Scientist: The target is an ACT domain-containing protein from Alphaproteobacteria.

Target sequence: MSAATATEPSTSSPSFRRFHAPEQPRPVVHALDAPVWCYGVSADPSPGLLPRVLEFVAKRGLVPLVVHASRCVERDAHGIEDTLSVDLQVDGLDPDAARHVGNCLGEIVGVRHVAMSRRG

Starting minibinder sequence: SPVLKETTTELEGFVIKSLLKKKTPRVQEFDLELYEKKEDGSEEIVGLAEVTIEKDEKGKPLAKVENIEGIKQSPKYQRVFKSFIDRFIRNN

Folding the sequences together gives this model.
Amino acid sequence: MSAATATEPSTSSPSFRRFHAPEQPRPVVHALDAPVWCYGVSADPSPGLLPRVLEFVAKRGLVPLVVHASRCVERDAHGIEDTLSVDLQVDGLDPDAARHVGNCLGEIVGVRHVAMSRRG
Amino acid sequence: SPVLKETTTELEGFVIKSLLKKKTPRVQEFDLELYEKKEDGSEEIVGLAEVTIEKDEKGKPLAKVENIEGIKQSPKYQRVFKSFIDRFIRNN
């Protein structure tokens, strides 16, 4: 599954059409034209962390498409990491608002960093 | 844009190349290339992404990941890439 971004113009051929004689293009307003903003929040595993993230989201009037949190312990060549990971996916934001949300998430106490990407 | 610095990291049988394209006090831009090592010793590119790390006034980083290609085709690629991104941000 590939992510699409606003910086890549569509170069694909028109979609396959059926059931009608030759058709004119129609304006399309659907979820594929509205971006989904994905935030990967990497944070200290503390009891207050997830509530603070969710309260921030609620205070902005956002109802996320996805909220998924997991606590991960990973061993690698550099040692052991214990991380609370929160996956937030939201729509209804323009790029500037989306960046602002990412910055604000990063300011929450206990958040180590935020990775932001766009889908759709 | 020209590549200012290339760094190579190996992780879990993959090779990740980071291609630094821009560095200012608050912004770093990288292209990331994920390669899988094949049995014949060759490396096959299996994923691409563009990463911008921006720091706010307090120095807190936000990583913006764009133009992700190939990586979402496999849970294995996704896990390796996420692990690399977490370390990449921590180390930069």

All structures and outcomes here are computed predictions, untested by experiment.

Consider Pro61→Ser in the binder. Does it raise, lower, or preserve binding to the target?

Colleague: It raises predicted binding, and this variant becomes the parent sequence. Pro61, on binder strand 5, only grazes target His113 and Val114, whereas serine forms a backbone hydrogen bond with Val114. Proline lacks an amide hydrogen, so replacing it may ease strand pairing. The pose shifts, and binder Lys60 and Asp86 stop packing against target Gly106 and His113, respectively.

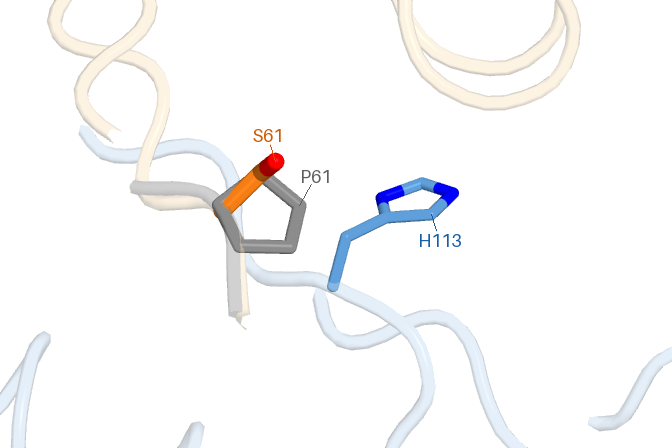
Pro61→Ser beside target His113, with the old side chain gray, the new one orange and target residues blue. These views use one predicted model apiece and draw its polar contacts as dashes; the discussion ignores those that don't recur across predictions.

Scientist: How does Asp86→Arg change affinity for the target?

Colleague: It is predicted to lower it, so Asp86 stays. The aspartate, on binder helix 1, makes only slight contact with target His113, and the arginine variant cannot be placed reliably. A longer, positive side chain may fit poorly there.

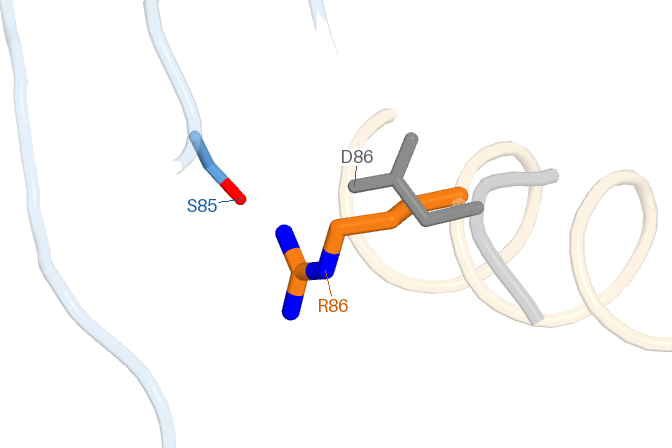
Asp86→Arg, shown with target Ser85.

Scientist: Is the Ser61→Lys variant worth synthesizing if my goal is tighter binding?

Colleague: Yes, likely worth it: predicted binding improves, and Lys61 is carried forward. The lysine lacks serine's backbone bond to target Val114 and merely brushes that residue and His113. However, the binder repositions, and its Asp86 gains a hydrogen bond to target Ser42. The benefit may be indirect, as lysine's own contacts don't explain it.

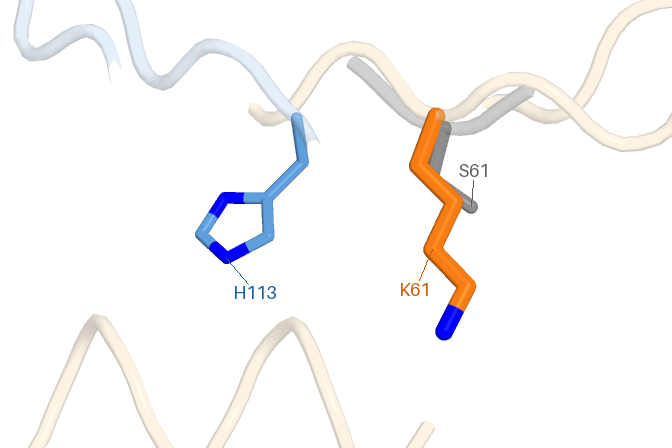
Ser61→Lys, shown with target His113.

Scientist: True or false: relative to the parent sequence, Arg87→Met would favor binding.

Colleague: False; it is predicted to disfavor binding strongly, so Arg87 stays. This helix 1 arginine forms a salt bridge with target Glu74. Methionine is long but uncharged, and the variant has no dependable binding pose, suggesting that the charge helps anchor the helix.

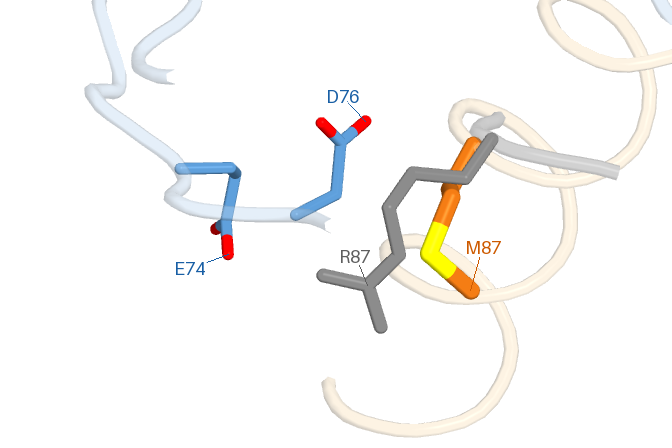
Arg87→Met, shown with target Glu74 and Asp76.

Scientist: Assuming the Asp56→Arg variant were built, would it beat the parent sequence at binding?

Colleague: Probably not; it falls short in the prediction and is dropped. Asp56, on binder strand 4, lies near the similarly negative target Glu107, but arginine ends up near the positive target Arg99, apparently trading one repulsion for another. The pose also moves, and binder Lys60 loses its hydrogen bond to the backbone of target Val111.

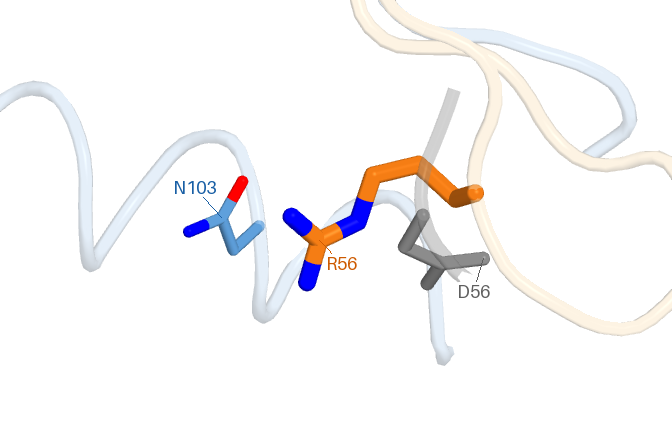
Asp56→Arg, shown with target Asn103.

Scientist: Is Ser83→Arg expected to increase the binder's affinity?

Colleague: Yes, an increase is expected, and Arg83 joins the parent sequence. Serine, on helix 1, hardly reaches target Glu74, while arginine forms a salt bridge with it. Length and positive charge together seem to suit this acidic part of the target.

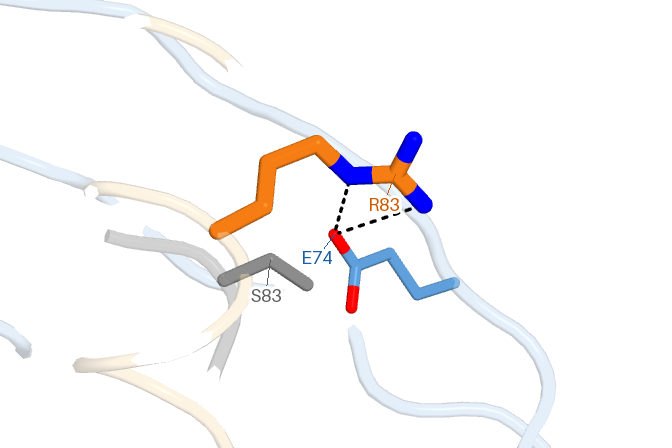
Ser83→Arg, shown with target Glu74.

Scientist: Consider Ile89→Leu for this step. Does it raise, lower, or preserve binding?

Colleague: It lowers predicted binding sharply, so Ile89 stays. From helix 1, isoleucine rests against target His113 and Ala115, while leucine keeps only His113. The two are equal in size and both hydrophobic, so shape probably matters: isoleucine branches closer to the backbone.

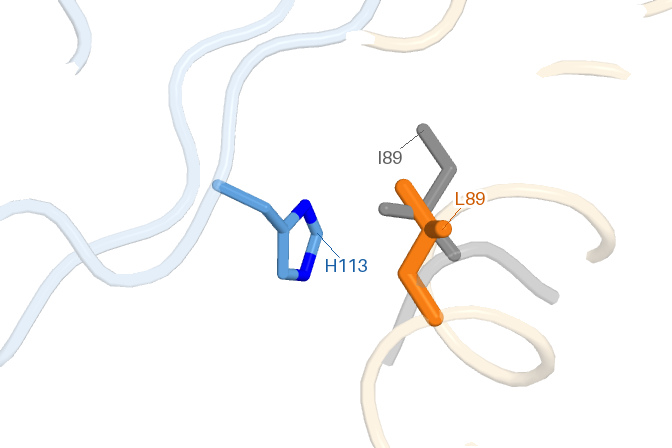
Ile89→Leu, shown with target His113.

Scientist: How does Lys72→Arg change affinity?

Colleague: It probably raises it, going by the prediction, and Arg72 is kept. The lysine, in a binder loop, just skims target Arg119, whereas arginine packs against it. Since the charge is unchanged, the gain may come from the flat guanidinium group, which can lie against another arginine even though both are positive.

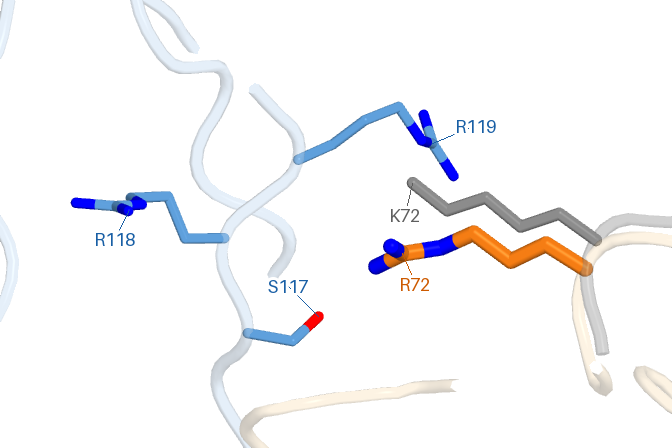
Lys72→Arg, shown with target Ser117, Arg118 and Arg119.

Scientist: Is Ala63→Glu worth synthesizing for tighter binding?

Colleague: No, it is predicted to bind far worse, and Ala63 remains. This strand 5 alanine makes backbone hydrogen bonds with target Val114 and Met116, and nestles against Ala115. With glutamate, no convincing arrangement of the complex emerges. A larger, charged group probably cannot fit without disturbing the paired strands.

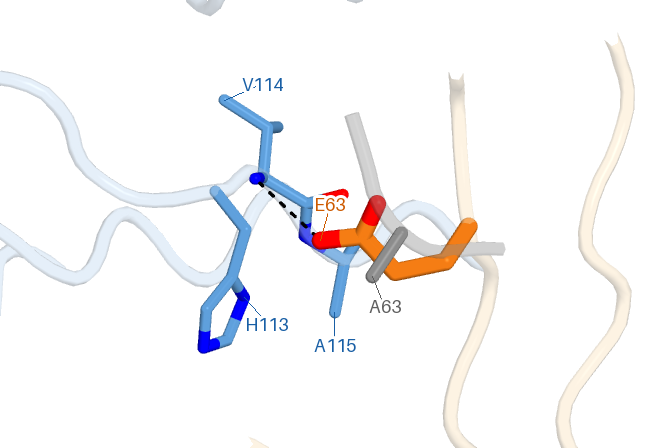
Ala63→Glu, shown with target His113, Val114 and Ala115.

Scientist: True or false: Leu62→Phe would favor binding relative to the parent sequence.

Colleague: True, as modelled, and Phe62 is carried forward. Leucine, on strand 5, sits against target Gly102, Val114 and Met116. Phenylalanine keeps these and adds Arg99, so its ring may better fill the space between the target's helix and strand.

Other changes could contribute. Binder Arg72 gains a hydrogen bond to the backbone of target Arg118, and binder Arg90 packs against target Glu81. Meanwhile, binder Lys64 leaves target Met116, and the parent's backbone hydrogen bonds from binder Lys61 and Asp86 to target Val114 and His113, respectively, disappear. That Lys61 bond evidently comes and goes between variants.

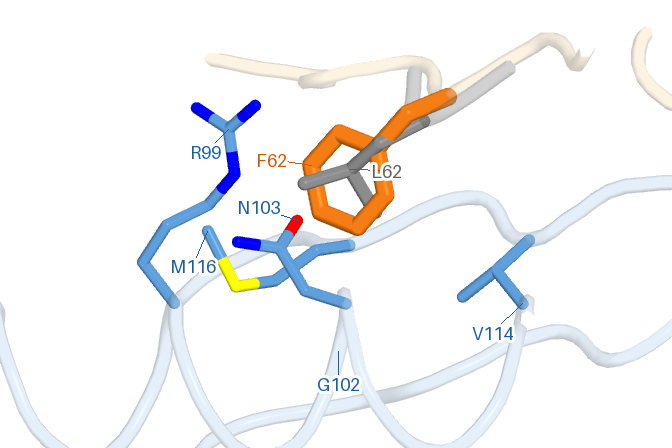
Leu62→Phe, shown with target Arg99, Gly102, Asn103, Val114 and Met116.

Scientist: If the Lys61→Leu variant were built, would it beat the parent sequence?

Colleague: Probably not; its computed binding falls far short, so Lys61 stays. Lysine lightly touches target Arg112, His113 and Val114, and leucine only the latter two. The binder shifts, its Lys58 gaining a salt bridge with target Glu107 and its Asp86 packing against target His113. These contacts don't account for so large a loss.

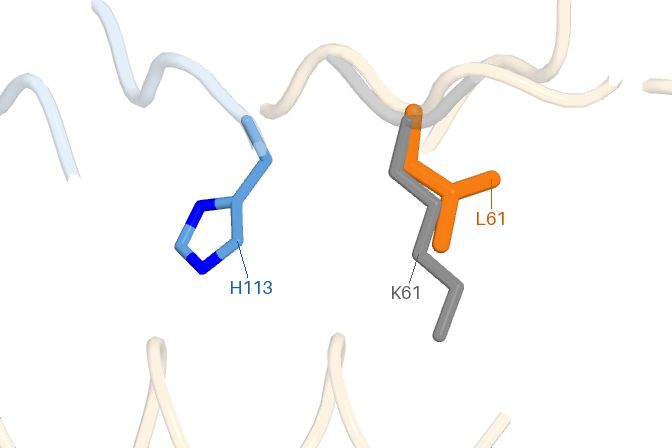
Lys61→Leu, shown with target His113.

Scientist: Is Lys61→Arg expected to increase affinity?

Colleague: No; a large decrease is expected, and the parent sequence stands. Like leucine, arginine grazes target His113 and Val114, misses Arg112 and alters the pose. Binder Lys64 regains contact with target Met116, while binder Arg72 loses its bond to target Arg118. Positive charge alone seems insufficient at position 61, though why lysine is preferred is unclear.

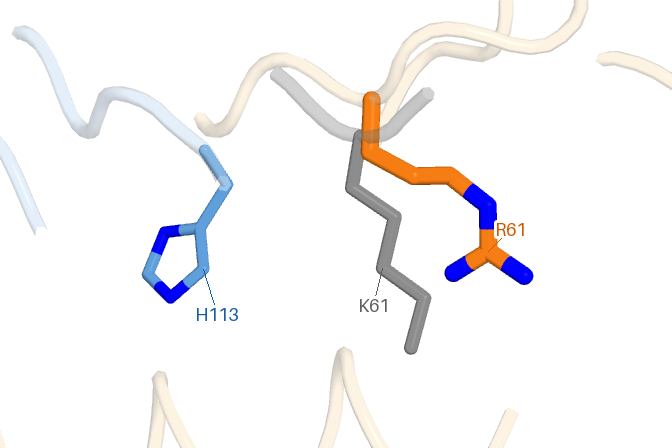
Lys61→Arg, shown with target His113.

Scientist: Consider the mutation Ile89→His. Does it raise, lower, or preserve binding?

Colleague: It greatly lowers modelled binding, so isoleucine is retained. Both residues pack against target His113, but with histidine the binder settles differently. Its Arg72 loses the hydrogen bond to target Arg118, and its Lys82 loses a salt bridge with target Asp87. In exchange, binder Arg90 forms a salt bridge with target Glu81, and binder Lys64 moves from near target Arg99 onto Met116. As with leucine, isoleucine's particular shape may be what is missing.

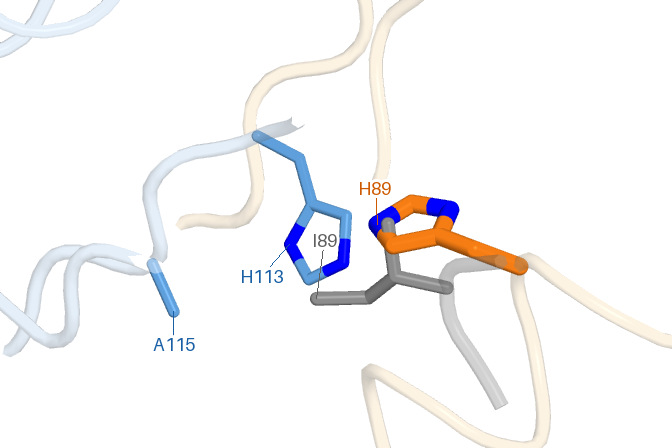
Ile89→His, shown with target His113 and Ala115.

Scientist: How does Val46→Ile change affinity?

Colleague: It leaves predicted affinity about the same, and Val46 stays. Neither residue at this strand 4 position makes lasting contact with the target, which may be why the extra carbon matters little, despite a shift in pose.

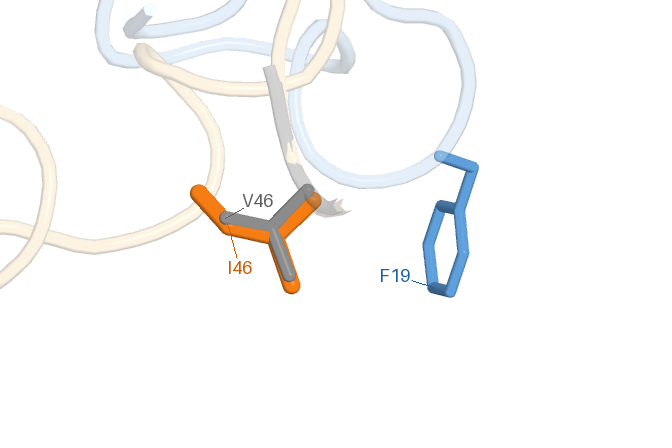
Val46→Ile, shown with target Phe19.

Scientist: Is Gly70→Glu worth making if I want tighter binding?

Colleague: No, it is expected to bind worse, so this step is set aside. Neither residue in this binder loop consistently touches the target, and binder Lys60 gains packing against target Gly106, so the contacts offer no clear cause. The loop may need a backbone conformation that glycine adopts more easily.

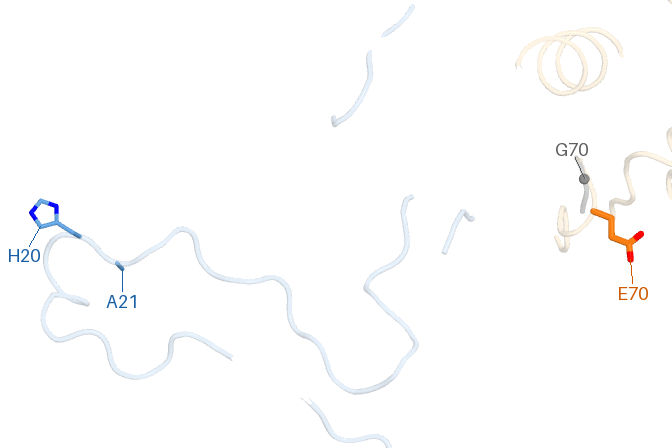
Gly70→Glu, shown with target His20 and Ala21.

Scientist: True or false: compared with the parent sequence, Phe62→Ser would favor binding.

Colleague: False; predicted binding is much weaker, and Phe62 stays. The ring lies against target Arg99, Gly102, Val114 and Met116, whereas the serine variant's placement is uncertain. A small polar side chain presumably leaves that surface uncovered.

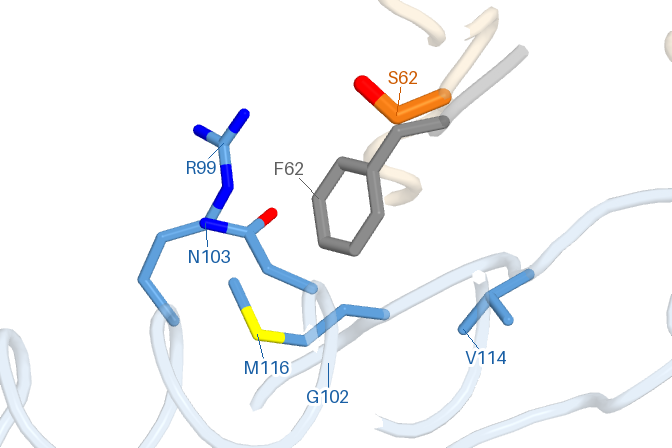
Phe62→Ser, shown with target Arg99, Gly102, Asn103, Val114 and Met116.

Scientist: Assuming Phe62→Met were built, would it bind better than the parent sequence?

Colleague: Probably not; it is predicted to fall far short and is not kept. Methionine still meets target Arg99, Gly102 and Met116 and adds Asn103, but loses Val114, which both leucine and phenylalanine contact. The salt bridge from binder Lys82 to target Asp87 also goes. A slender, flexible chain may fill this site less well than a broad ring.

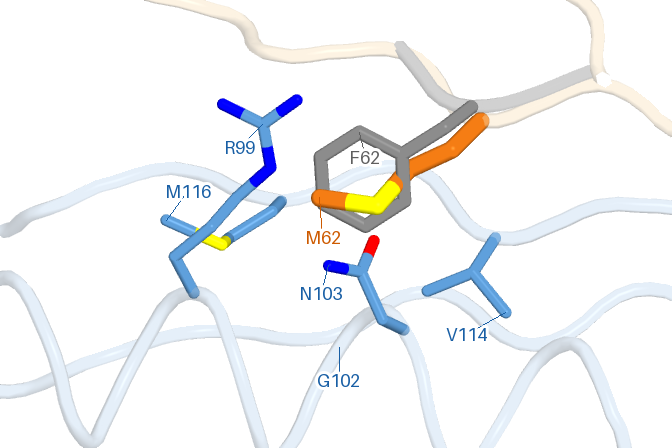
Phe62→Met, shown with target Arg99, Gly102, Asn103, Val114 and Met116.

Scientist: Which design is best overall?

Colleague: The one carrying Pro61→Lys, Leu62→Phe, Lys72→Arg and Ser83→Arg. It is predicted to bind far better than the start, and its interface is modelled with confidence.

Its sequence is: SPVLKETTTELEGFVIKSLLKKKTPRVQEFDLELYEKKEDGSEEIVGLAEVTIEKDEKGKKFAKVENIEGIRQSPKYQRVFKRFIDRFIRNN

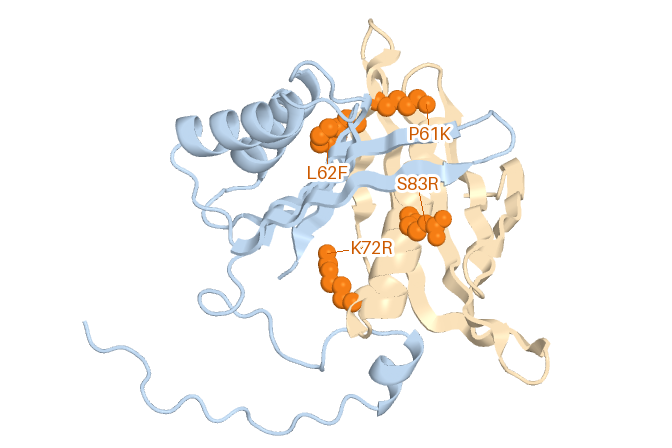
The final complex, with the target pale blue, the binder pale orange and side chains that differ from the start as orange spheres.

Scientist: What does this target want from a binder?

Colleague: The predictions favor a binder strand paired with the target's Val114 to Met116 stretch, through the backbones of binder Ala63 and Val65. Along that binder strand, they favor a small residue at 63, a broad aromatic at 62 and, for less obvious reasons, lysine at 61. Nearby, binder Lys60 bonds to the backbones of target Gly106 and Val111, and binder Glu54 pairs with target Arg99, though no mutation tests either. At binder loop position 72, arginine is preferred against target Arg118 and Arg119.

On the binder helix, they favor Ile89 against target His113, Asp86 hydrogen bonding to target Ser42 and His113, and positive side chains facing acidic ones. Binder Lys82, Arg83 and Arg90 pair with target Asp87, Glu74 and Asp76, respectively. Binder Arg87 also looks worth keeping, although its salt bridge is not among the final contacts.

The predictions argue against serine or methionine at binder position 62, glutamate at 63 or 70, methionine at 87, histidine at 89, and leucine at 61 or 89. Arginine is favored only in particular places: it improves predicted binding at 72 and 83, where it finds a partner, but weakens it at 56, 61 and 86.